# A two-helix minibinder against MobC

The starting design is an 86-residue minibinder that lays two helices along a largely helical surface of MobC, a plasmid mobilization relaxosome protein from Bacteroidota.

Target sequence: MGRKRKEIDRLDYRVFTRISKEKYEELAAILQQSRCKTISELLRHILEDRKITLETYDVSLDKVMEQLSGIRKEILSIGININQVTHYFHLAKEPESKIFNALEIVNLYQQTDLKVTELFSIVAKLSELWLPK

Starting binder: MRLERLRDELREDFDLIEALYDDFKRTIKRERRRNRDRDGSDDERRERSEEFEFAYEAFSAFANRFRAQRREFEEAFERIEERRRR

Modelled complex:
């Protein structure tokens, strides 16, 4: 028989982890102030509520820094390409070749604009969150 | 520490991109002037002049956006630093 099919949106998946004593006590304090009856229920609300404010943990900041570093490397690569095409522009003798290279430089700046916009979106979100310390 | 280092590295990268912008802007101005002095038909000079002007204007628009985005970047980091001072 085929084994396909099946289920649709249910609570069928479990996730397990371990946390420090300090973090457990923090979650327990939050649970006491909530209408949730178990830590599992509390965690599910946190994960499903798209409007919950994300507290910044060291791990979360590490992921944001990794994203920014990756985008930075992309911007640097485009800058290297801009420098290379600018060199070809200076070497070109024919006006049509100079125009072609000039339009390519405009295209590379457009690519830079897209990546810079992505980077600034991440920085803006970071500036709106309260960061510990 | 880590965040300030990344900020400083990004500033250096942005300075490089703006230096390339300034070099290209000067170069396009020079080529527009050379094109006006070249031999050829008036129609050929006009067509090339229009193409250089289009490239210059498109380039200037993107460079102006980049400078505006840099200002927003600096303001965002100032807000981050103010919060971390206290």

Helix 1 runs from target M65 past R72 and Y109 to F89, and helix 2 returns from target I99 past F120 to S127. All structures and effects on binding here come from computation, not experiment. Each design modifies the best so far, called the template, and replacements always name binder residues.

## Around target R72 and I99

Compared with the template, the binder carrying E9R shows a predicted loss of affinity. The helix 1 glutamate forms a salt bridge with target R72, whereas arginine only rests against it. Neighbouring positive charges may contribute, though one design cannot establish a rule.

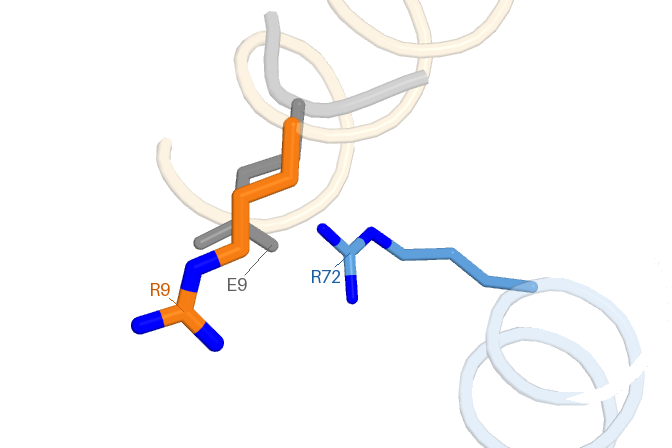
E9R beside target R72, with the old side chain gray, the new one orange and target residues blue. Only one of the repeated predictions is pictured each time, with dashes for its possible hydrogen bonds; the description keeps to bonds found in a majority of the models.

The E9K/F52L variant's modelled grip is looser than before. Lysine also gives up the bridge to target R72, while leucine in helix 2 still touches target I99. Binder E31 loses its bridge to K98 too, so the cause is unresolved.

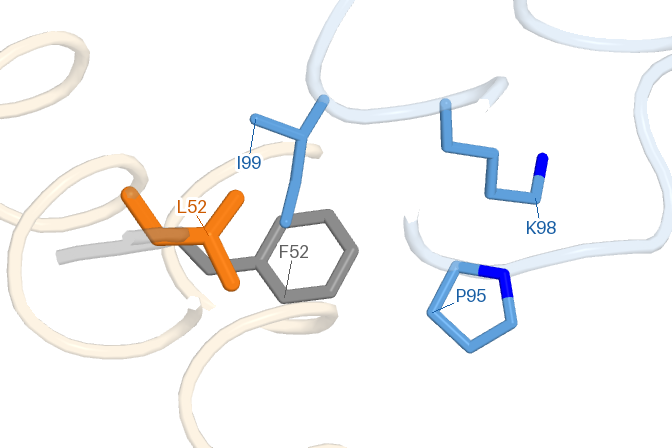
F52L with target P95, K98 and I99.

I'd call E51D with F52R a heavy loser for predicted binding. Both original residues lean on target I99, and the variant cannot be placed with confidence. A shorter acid and a new positive charge may suit this hydrophobic spot poorly, but their effects are inseparable.

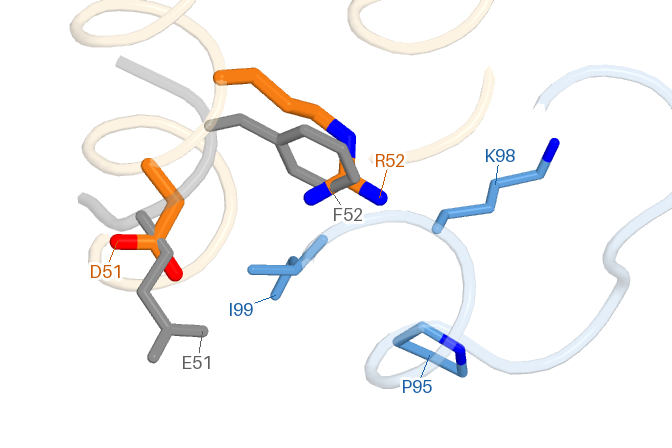
F52R and E51D with target P95, K98 and I99.

With E44R, the binder is expected to bind about as strongly. This helix 2 position, previously without a lasting contact, gains a salt bridge to target E96. Water may compete too well for such a peripheral pair to matter. The starting design remains the template.

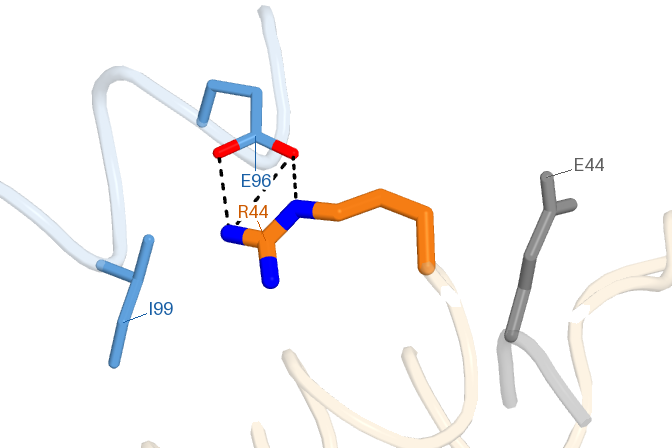
E44R with target E96 and I99, the old binder overlaid on the new pose.

## Around target Y109

The model suggests that Y21L with R86Q leaves affinity higher than before. Leucine keeps helix 1 against target Y109 with less bulk, and the terminal glutamine gains a backbone hydrogen bond with target K133 where arginine had no stable partner. Either could help, and both enter the template.

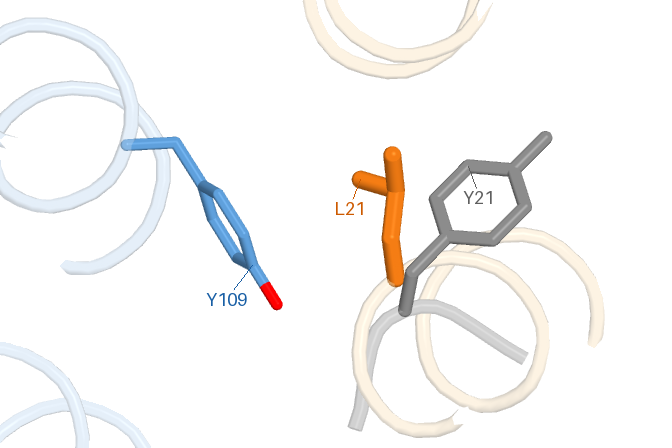
Y21L beside target Y109.

Variant I17L/E51A, scored against the target, gives a predicted gain in affinity. Isoleucine only grazes target I75 and Y109, while leucine's backbone hydrogen-bonds to Y109. Alanine keeps the contact with target I99 without carrying a charge there. Both are kept, with the credit undivided.

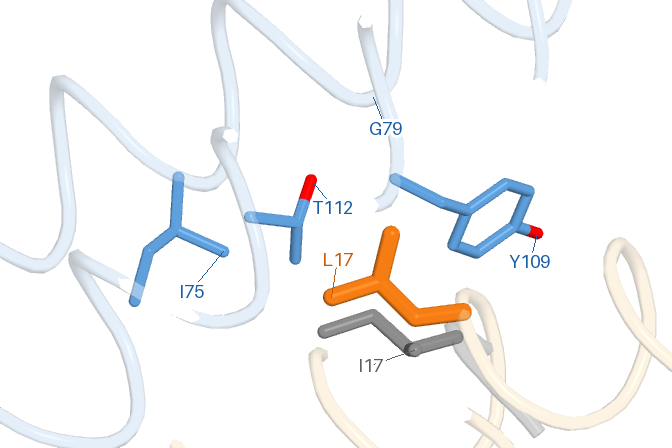
I17L among target I75, G79, Y109 and T112.

Relative to the template, the binder carrying F59L shows a computed gain in affinity. Both side chains reach from helix 2 to target I105, V106 and Y109, so the contacts do not explain it. Leucine may simply fit this hydrophobic patch more easily than a rigid ring. F59L joins the template.

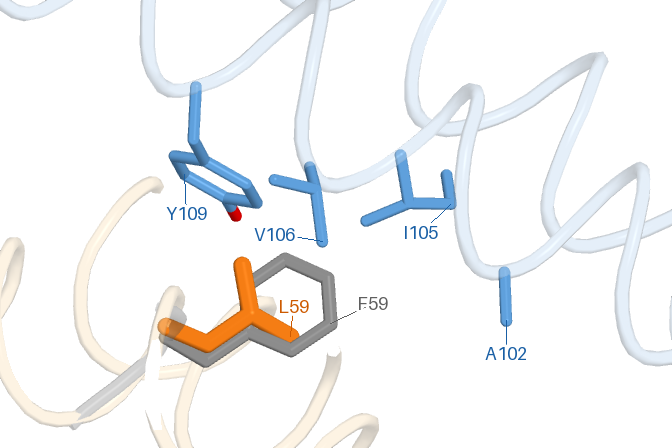
F59L against target A102, I105, V106 and Y109.

The I28F/F62A variant's predicted grip is no tighter or looser than before. The new ring in helix 1 reaches target F89 and A102, where isoleucine had no steady contact. Alanine gives up target T112 and D113 and only brushes Y109. Gain and loss may cancel, and the template stands.

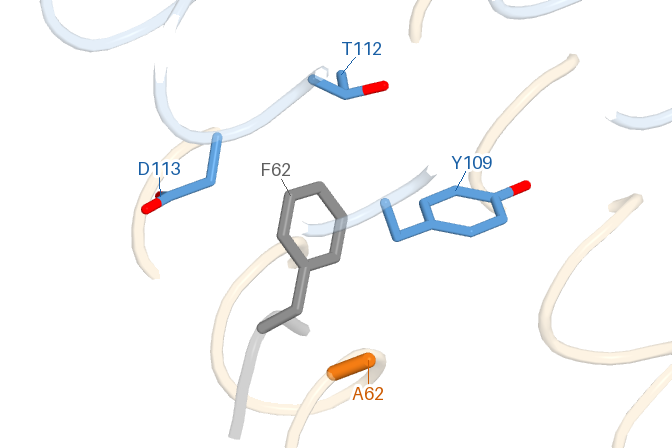
F62A with target Y109, T112 and D113.

I'd call L21F a predicted loser for binding. Phenylalanine retains leucine's side-chain contact and backbone hydrogen bond with target Y109. However, binder L17 loses its own bond to Y109, and binder L59 leaves I105 and V106, suggesting that the ring displaces its neighbours.

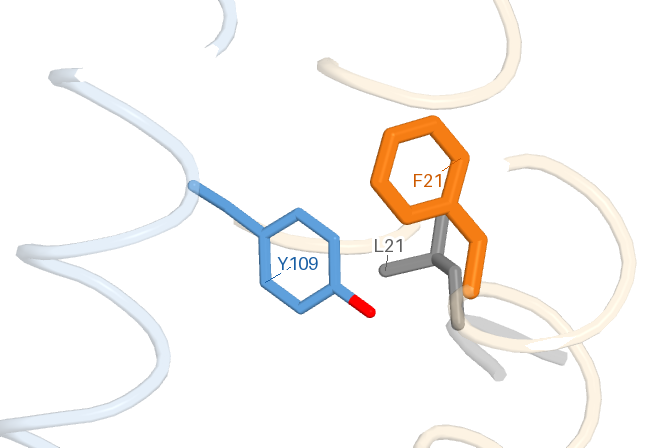
L21F beside target Y109.

## The flanks, at target R72, F120 and E96

Given L10F and Q69R, the binder should bind about as strongly in the model. Phenylalanine adds target L68 to leucine's contacts with R72 and L119. In helix 2, arginine stays on target F120 and reaches V116, but forfeits glutamine's hydrogen bond to T117. The trade is not adopted.

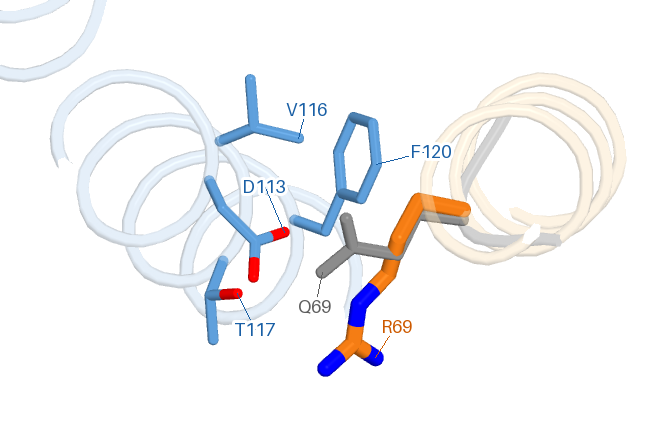
Q69R with target D113, V116, T117 and F120.

The model suggests that E44R with R48L leaves affinity where it was. R44 takes over the salt bridge to target E96 from R48, and leucine preserves the contacts with target P95 and I99. Relocating the charge apparently changes little, and the template stays.

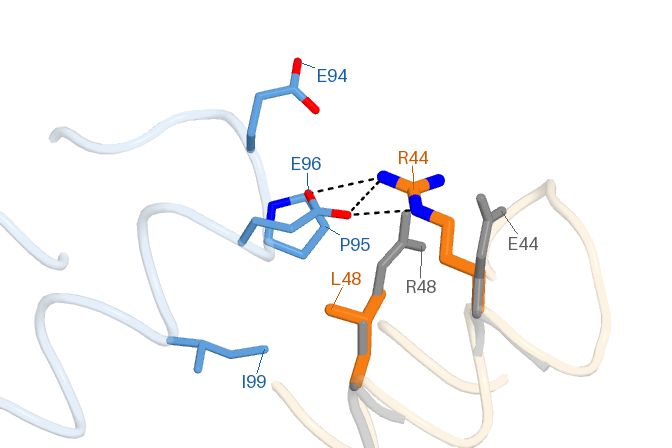
R48L and E44R with target E94, P95, E96 and I99.

Variant L10F/I28F comes out with a predicted loss in affinity. F10 adds target L68 and I75, and F28 again reaches F89 and A102. Meanwhile, binder L3 leaves target L126, F14 leaves F120, and E31 loses its bridge to K98. Each ring appeared earlier in a neutral pair, so together they may unsettle helix 1.

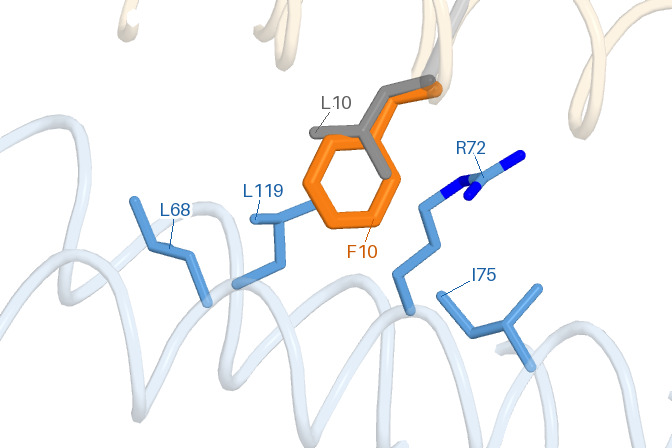
L10F among target L68, R72, I75 and L119.

Compared with the template, the binder carrying E9Q shows essentially no change in predicted affinity. Glutamine stays against target R72 without the salt bridge. That bridge thus looks dispensable, perhaps because binder D13 also pairs with R72. The template keeps E9.

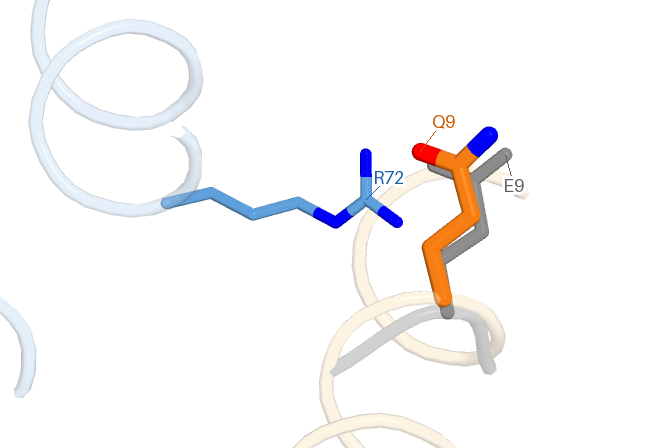
E9Q beside target R72.

## From target Y109 to the M65 end

The L21Y variant's computed grip is looser than before. The restored tyrosine touches target Y109 but lacks leucine's backbone hydrogen bond, although binder L20 gains one. As with phenylalanine, binder L17 loses its bond and L59 slips off I105 and V106. This supports leucine as useful in its own right.

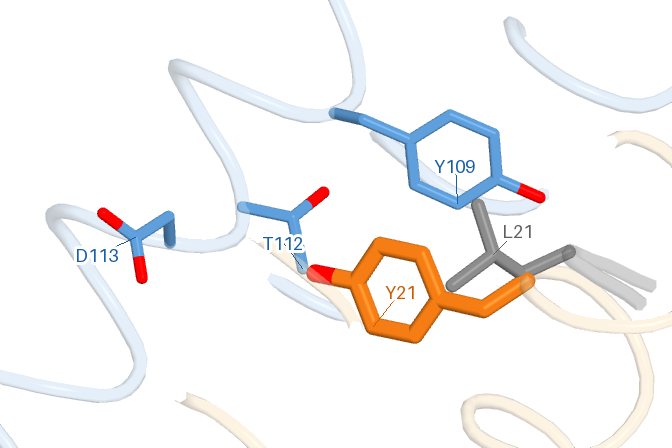
L21Y with target Y109, T112 and D113.

I'd call E9R with L21M neutral for predicted binding. Arginine replaces the salt bridge with a like charge near target R72, while flexible methionine preserves both of leucine's interactions with target Y109. Either methionine offsets a penalty or R9 costs little in this template, which is unchanged.

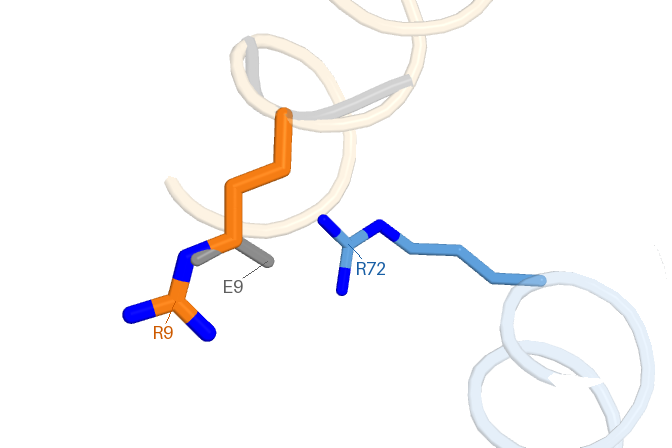
E9R beside target R72.

With L6D and F66M, the binder is predicted to bind far less strongly. Aspartate, early in helix 1, keeps target M65 but loses L68. Methionine in helix 2 touches target Y109 in place of V116. Two hydrophobic contacts may be weakened at once.

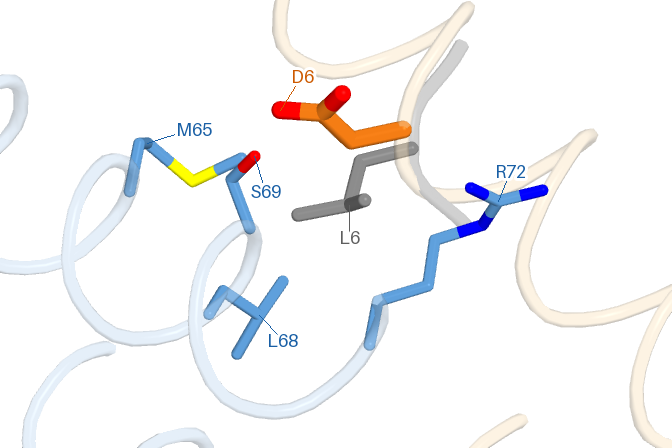
L6D with target M65, L68, S69 and R72.

The model suggests that L21I with A76L leaves affinity lower than before. In helix 2, L76 meets target F120, V123 and A124, where alanine only skims V123 and S127. But isoleucine, though still touching target Y109, loses the backbone bond, as does binder L17. Its branching near the backbone may be responsible, though neither replacement is isolated.

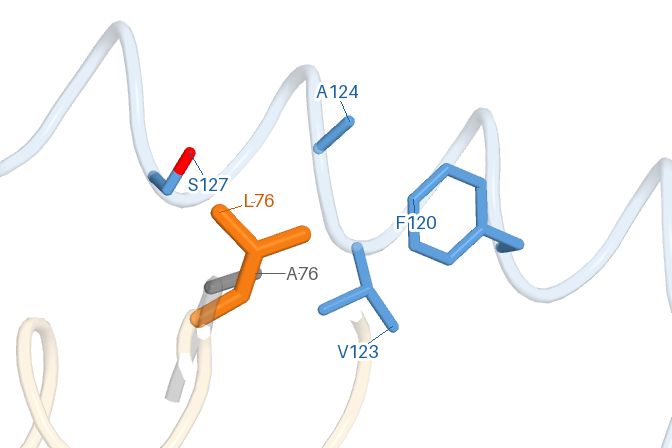
A76L with target F120, V123, A124 and S127.

Variant L6D, scored alone, gives a predicted loss in affinity. Aspartate hardly reaches target M65 and abandons L68, and binder L3 loses L126. A short, charged side chain probably cannot cover this hydrophobic patch. The drop is smaller than with F66M included, implying an added cost from that replacement.

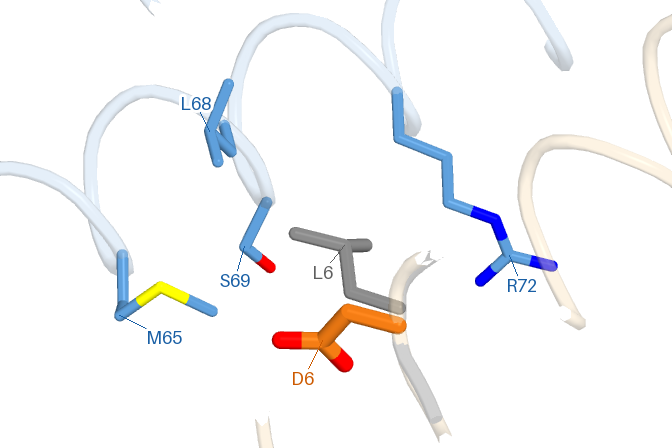
L6D alone, with target M65, L68, S69 and R72.

## The resulting complex

The best design carries I17L, Y21L, E51A, F59L and R86Q. Its predicted binding is far better than the start's, with a confidently modelled interface.

Final binder: MRLERLRDELREDFDLLEALLDDFKRTIKRERRRNRDRDGSDDERRERSEAFEFAYEALSAFANRFRAQRREFEEAFERIEERRRQ

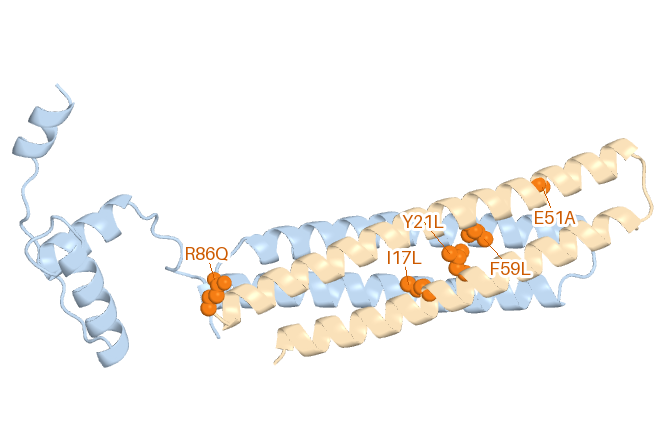
The whole final complex, with the target pale blue, the binder pale orange and the changed side chains as orange spheres.

## What MobC wants from a binder

The predictions favor moderately sized aliphatic side chains around target I105, V106 and Y109. Leucine beats phenylalanine at binder position 59 and both aromatics tried at 21, where methionine may also serve. L17 belongs to this cluster, although its benefit is not separated from that of A51.

They also favor hydrophobic cover from binder L6 over target M65 and L68, and probably from F66 over V116 and F52 over I99. Binder F14, F24, F73 and F77 extend the interface but were never replaced.

Individual salt bridges seem less important: binder position 9 accepts glutamine, and a new bridge to target E96 brings no predicted gain. The models argue against aspartate at 6, rings at 21, D51 with R52, rings at both 10 and 28 and, less consistently, positive charge at 9.